A surface crowded with carboxylates is an awkward one to bind, because each acidic group gives up water when it is covered and needs some compensation. The site considered here, on immunity protein 51 of a polymorphic toxin system from Mycobacteriaceae, combined acidic loops with strands bearing aromatic and aliphatic side chains. The binder was a 113-residue nanobody. All structures and binding outcomes were computational predictions, and none was measured.

Target sequence (possibly a single domain): MDPFFLDDEDPASVALLLSTGDLTVDAAVEAHGHTPNGDFWTGVAEYLISNYRPDLSDVFEFDPEAGTFAAYGNRDQLLALADLMRPAVTDSDAIGALISTATAAGHEFDD

Starting nanobody: EVQLVESGGGVVQPGGSLRLSCVASRIISVYSTKAWYRQTPGNQRDWLATIFRSGRTNYADSVKGRFTVSRDNAKNTVYLQMNSLRPEDTALYYCRDKVHQYWGQGTLVTVSS

Residues are numbered sequentially along each chain, not by an antibody scheme. Every substitution was made in the nanobody, and each mutant was built on, and compared with, the best design so far.

## Mutant 1: p.Phe52His

Phe52 in CDR2, which lay against target Glu61 and Tyr72, was replaced by histidine. As far as binding the target goes, the substitution was predicted to be strongly detrimental. No reliable complex was obtained. In these surroundings, the smaller, more polar ring may have been a poor substitute for phenyl.

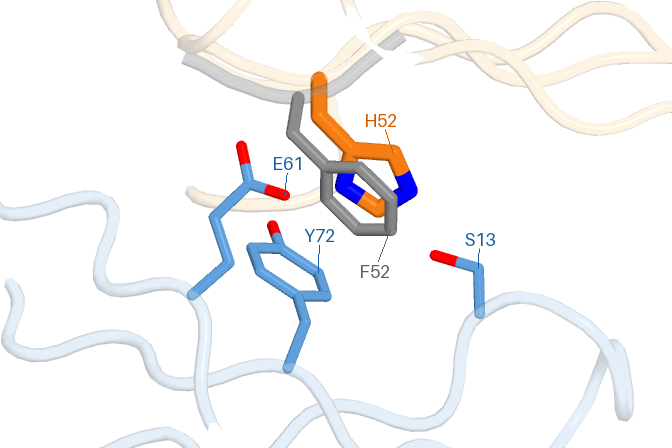
The p.Phe52His site with target Ser13, Glu61 and Tyr72, showing the old side chain in gray, the new one in orange and target residues in blue. The close-ups each come from a single predicted structure, whose polar contacts are dashed; the text follows the consensus of the predictions, so the two can differ.

## Mutant 2: p.Phe52Lys

The same phenylalanine, beside target Glu61 and Tyr72, became lysine. This probably left the binder holding the target far less tightly, and its modelled placement was uncertain. Lysine could in principle pair with Glu61, but it lacks the flat face that may be needed next to Tyr72.

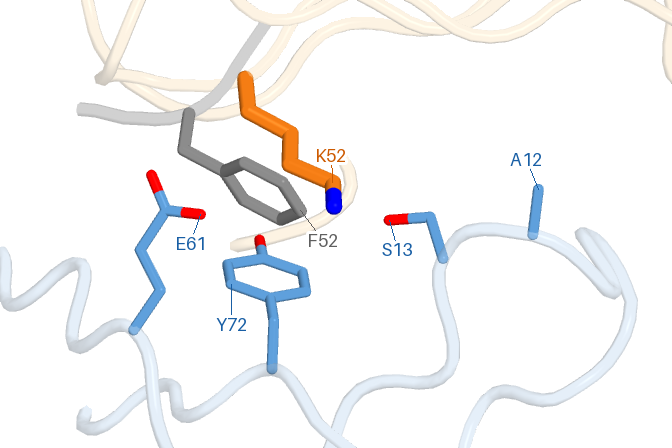
The p.Phe52Lys site with target Ala12, Ser13, Glu61 and Tyr72.

## Mutant 3: p.Ser32Gly

Ser32 in CDR1, which only grazed target Asp63 and Glu65, became glycine. The predicted effect on binding was essentially no change. Glycine kept the same marginal contacts, suggesting that the hydroxyl contributed little. With no gain, serine was retained.

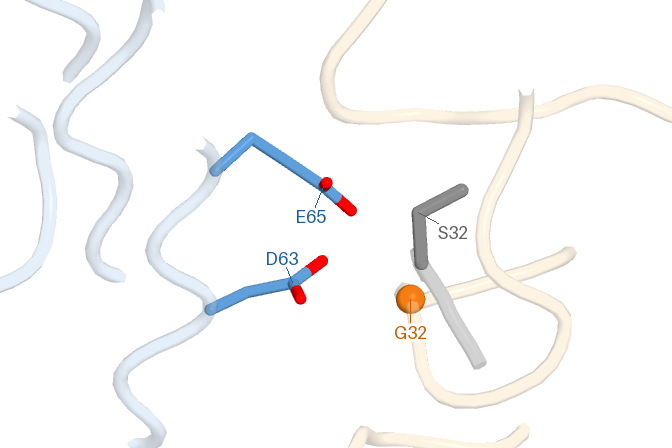
The p.Ser32Gly site with target Asp63 and Glu65.

## Mutant 4: p.Ser29Tyr

Tyrosine replaced Ser29, a CDR1 residue in faint contact with target Glu65. Under this substitution, predicted binding was worse. No dependable binding geometry emerged, and so slight an original contact did not explain the loss. The bulky ring may have disturbed the loop.

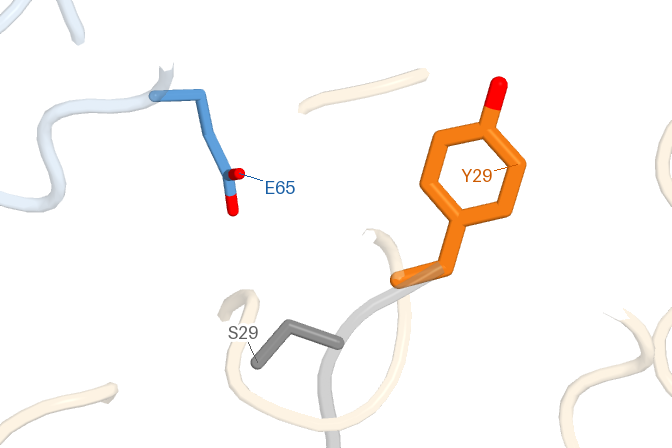
The p.Ser29Tyr site with target Glu65.

## Mutant 5: p.Arg53Tyr

Arg53 in CDR2 rested on target Asp63, formed salt bridges with Asp63 and Glu65, and hydrogen-bonded to the Pro64 backbone. Its replacement by tyrosine was predicted to be detrimental to binding. The mutant could not be placed with confidence. A neutral phenol presumably could not replace a guanidinium group that served two carboxylates and a backbone carbonyl.

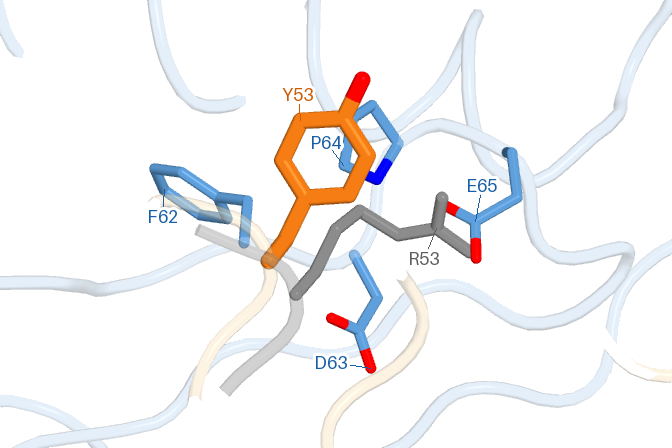
The p.Arg53Tyr site with target Phe62, Asp63, Pro64 and Glu65.

## Mutant 6: p.Arg96Ala/p.Val99Arg

In CDR3, Arg96, which formed salt bridges with target Asp7 and Glu9, became alanine, while Val99, which sat against target Asp63, Glu65 and Thr68, became arginine. The pair probably weakened binding, and the predicted complex was unreliable. Net charge was unchanged, so the location of the charge or the fit of the side chains may have mattered, although the two effects could not be separated.

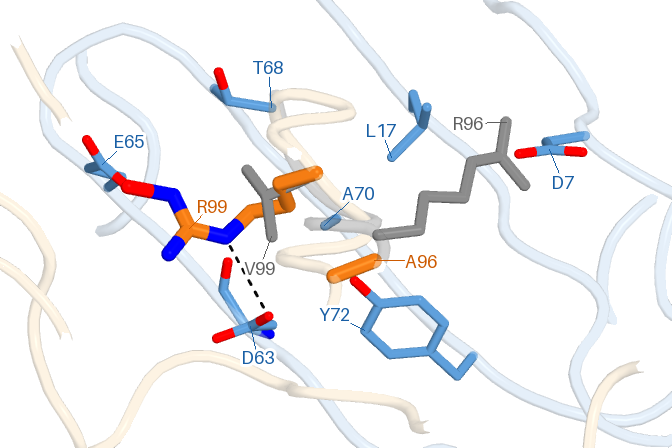
The p.Arg96Ala/p.Val99Arg sites with target Asp7, Leu17, Asp63, Glu65, Thr68, Ala70 and Tyr72.

## Mutant 7: p.Arg96Tyr

Arg96, the partner of target Asp7 and Glu9, was next changed alone, to tyrosine. The computed result was a loss of binding strength, with no well-defined complex. Tyrosine can donate a hydrogen bond but cannot form a salt bridge, so the missing charge was a likely cause.

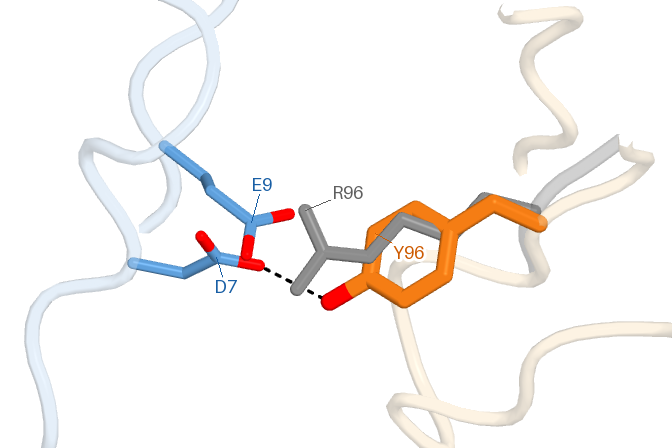
The p.Arg96Tyr site with target Asp7 and Glu9.

## Mutant 8: p.Thr50Ser

Thr50 in CDR2, which just brushed target Ser13, was trimmed to serine. Modelled binding was worse, and the nanobody's position was unresolved. The contacts offered no explanation, although the β-branched threonine may have helped to support its own strand.

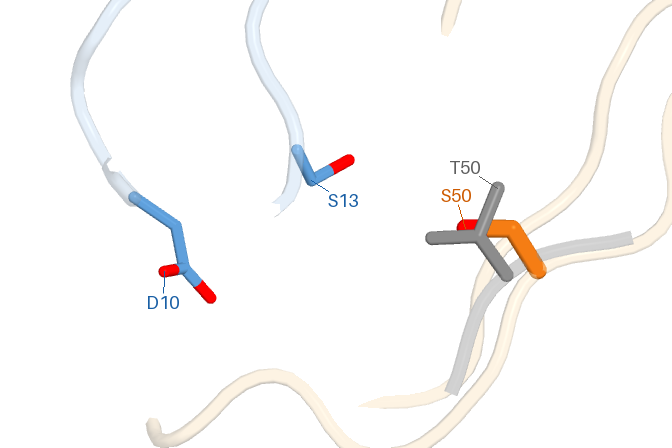
The p.Thr50Ser site with target Asp10 and Ser13.

## Mutant 9: p.Ser54Asp/p.Val99Ile

Ser54 in CDR2, hydrogen-bonded to target Glu61, became aspartate, and Val99, lying against target Asp63, Glu65 and Thr68, became isoleucine. For binding, the combination was predicted to be highly detrimental. It gave no trustworthy arrangement of the two chains. Aspartate might have repelled Glu61, or isoleucine might have crowded its neighbours; neither was tested alone.

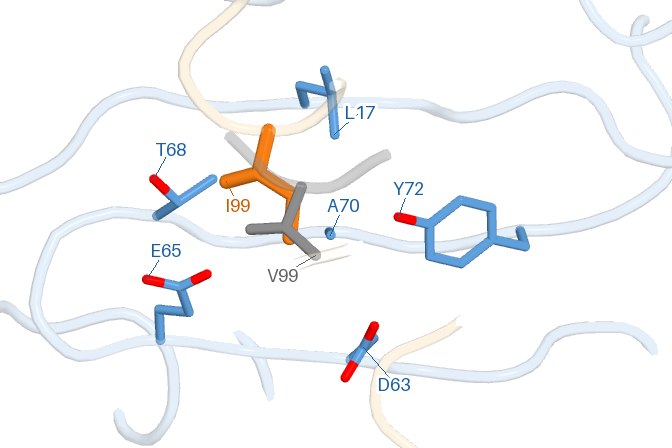
The p.Val99Ile site with target Leu17, Asp63, Glu65, Thr68, Ala70 and Tyr72.

## Mutant 10: p.Ser29Pro

Ser29, at the fringe of the interface near target Glu65, became proline. The mutant was expected to bind less tightly, and its docking was uncertain. Since both tyrosine and proline fared poorly here, the shape of CDR1 may have mattered more than the contact.

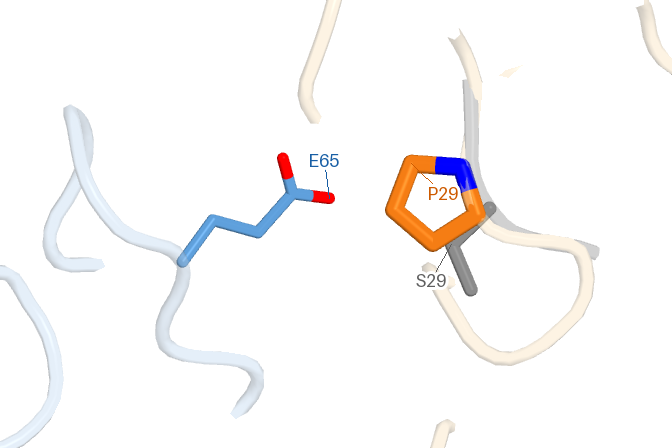
The p.Ser29Pro site with target Glu65.

## Mutant 11: p.Thr33Gln

Thr33 in CDR1 hydrogen-bonded to target Asp63 through both backbone and side chain, and lay against target Tyr72. Changing it to glutamine brought a large predicted loss in binding. No convincing complex formed. With the backbone so near the target, there may have been no room for a longer side chain.

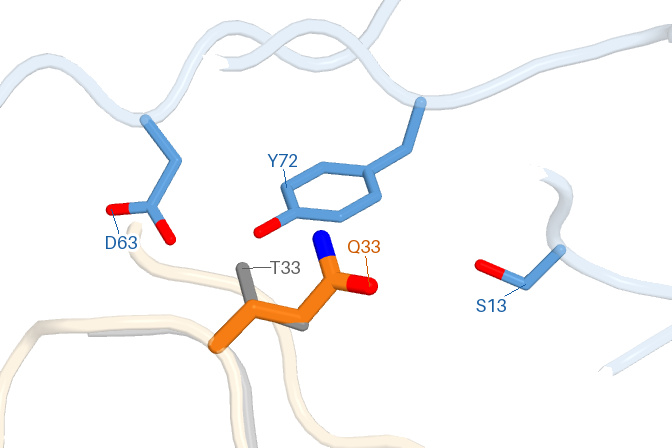
The p.Thr33Gln variant laid onto the earlier design's pose, with target Ser13, Asp63 and Tyr72.

## Mutant 12: p.Arg56Leu/p.Asn58Glu

In CDR2, Arg56, salt-bridged to target Glu61, became leucine, and Asn58, which had no steady target contact, became glutamate. Under these substitutions, predicted binding was better, and the mutant became the best design so far.

Leu56 lay against Glu61, Glu58 grazed target Ala12, and framework Trp47 lost its contact with target Asp10. Leucine may have covered the methylene groups of Glu61 at a lower desolvation cost than arginine, but neither substitution could be credited individually. The salt bridge appeared dispensable, and the binder improved despite becoming more negative.

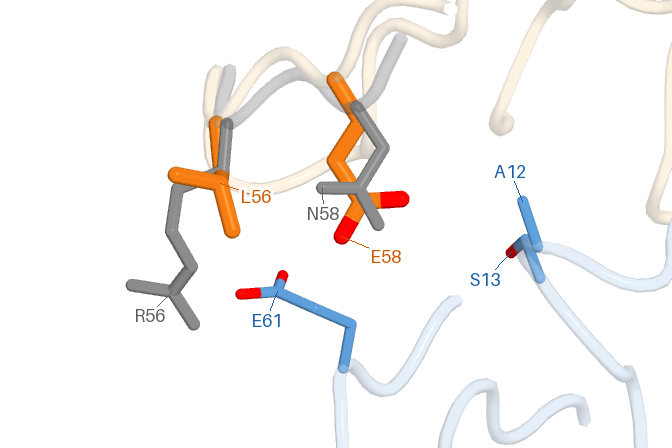
The p.Arg56Leu/p.Asn58Glu sites with target Ala12, Ser13 and Glu61.

## Mutant 13: p.Lys98Arg

Lys98 in CDR3 was changed to arginine. In the best design so far, it formed a salt bridge with target Asp10, hydrogen-bonded to the backbone and side chain of Ser13, and lay against Tyr72. The substitution was predicted to benefit binding and was carried forward.

Arg98 bridged both Asp7 and Asp10 and kept the Ser13 backbone bond and the Tyr72 contact, though not the bond to the Ser13 side chain. Elsewhere, binder Trp47 regained target Asp10, and binder Gln101 met target Phe5. The broad, planar guanidinium group probably suited a position offering several acceptors beside an aromatic ring.

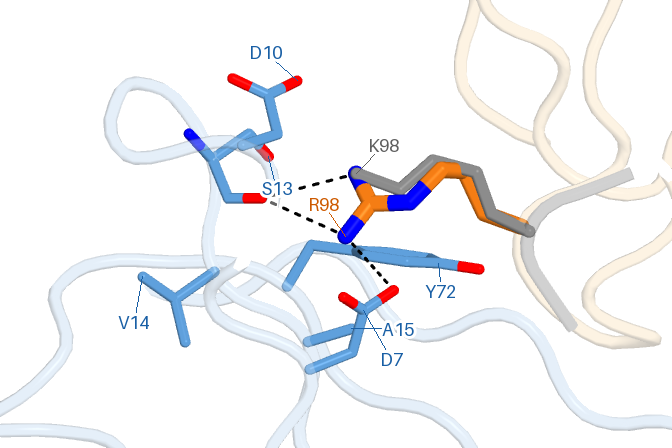
The p.Lys98Arg site with target Asp7, Asp10, Ser13, Val14, Ala15 and Tyr72.

## Mutant 14: p.Phe52His

Phe52, still against target Glu61 and Tyr72, was again replaced by histidine, now alongside Leu56, Glu58 and Arg98. This probably left the binder holding the target more tightly, and the mutant became the best design so far.

His52 kept both contacts. Binder Trp47 gained a backbone hydrogen bond with target Asp10 and a contact with Ser13, and binder Val99 reached target Ala70. The Arg98 bridge to Asp10 and the Gln101 contact with Phe5 were lost. The smaller ring may have let the interface settle differently. Because the same substitution had fared very poorly in mutant 1, its value apparently depended on one or more of the intervening changes.

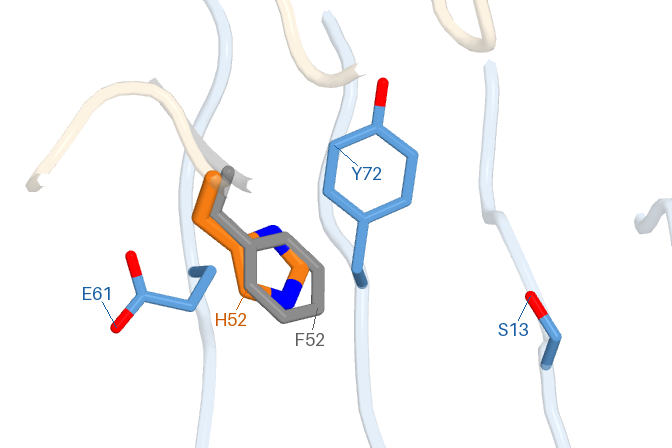
The p.Phe52His site with target Ser13, Glu61 and Tyr72.

## Mutant 15: p.Arg96Gly

Arg96, by now salt-bridged only to target Asp7, became glycine. The predicted effect was a large loss of binding, and no reliable placement was found. As with tyrosine, the missing charge was a plausible cause, perhaps compounded by a more flexible base for CDR3.

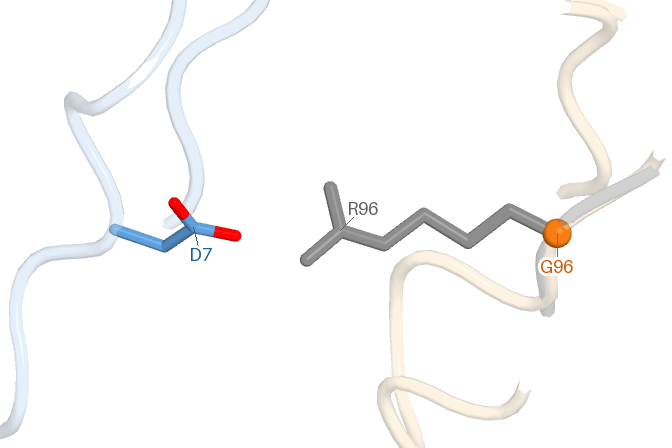
The p.Arg96Gly variant laid onto the earlier design's pose, with target Asp7.

## Mutant 16: p.Thr33Ile

Thr33, which retained its backbone hydrogen bond to target Asp63 and its contact with Tyr72, became isoleucine. Computed binding was far worse, and the complex was poorly defined. Polar glutamine and nonpolar isoleucine are both larger than threonine, which suggested a limit on size, although a role for the hydroxyl remained possible.

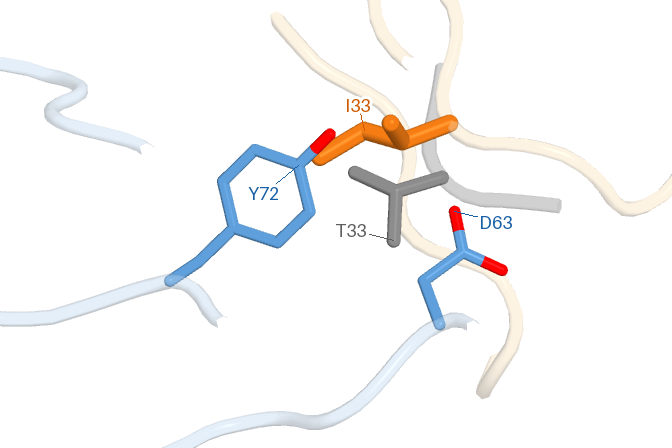
The p.Thr33Ile site with target Asp63 and Tyr72.

## What the target wants from a binder

The best design overall was mutant 14, carrying p.Phe52His/p.Arg56Leu/p.Asn58Glu/p.Lys98Arg. Its interface was modelled with confidence, and its predicted binding was far better than that of the starting nanobody.

Final sequence: EVQLVESGGGVVQPGGSLRLSCVASRIISVYSTKAWYRQTPGNQRDWLATIHRSGLTEYADSVKGRFTVSRDNAKNTVYLQMNSLRPEDTALYYCRDRVHQYWGQGTLVTVSS

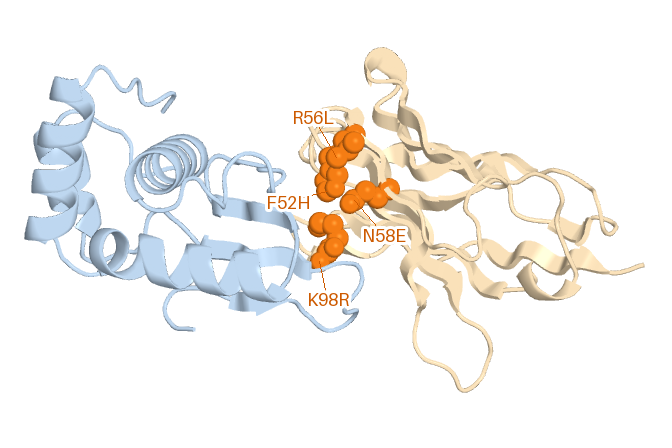
The final complex, with the target in pale blue, the binder in pale orange and side chains that differ from the start as orange spheres.

The predictions favored positive charge at particular places, rather than throughout the binder. Arg53 engaged target Asp63 and Glu65, while Arg96 and Arg98 converged on target Asp7. Near target Glu61, neutral residues sufficed: a hydrogen-bonding Ser54 and a nonpolar Leu56, the latter introduced together with Glu58.

Around target Tyr72, the models favored a compact threonine at binder position 33, arginine at 98 and a ring at 52, with histidine preferred only in the later background. Binder Val99 covered target Asp63, Glu65, Thr68 and Ala70, though it was never varied alone. Binder Trp47, His100 and Gln101 completed the interface and were not tested.

The predictions argued against removing the arginines at 53 or 96, enlarging residue 33, placing lysine at 52, or combining Asp54 with Ile99. They also disfavored tyrosine or proline at 29 and serine at 50, so a faint contact did not mean that a position could be changed freely.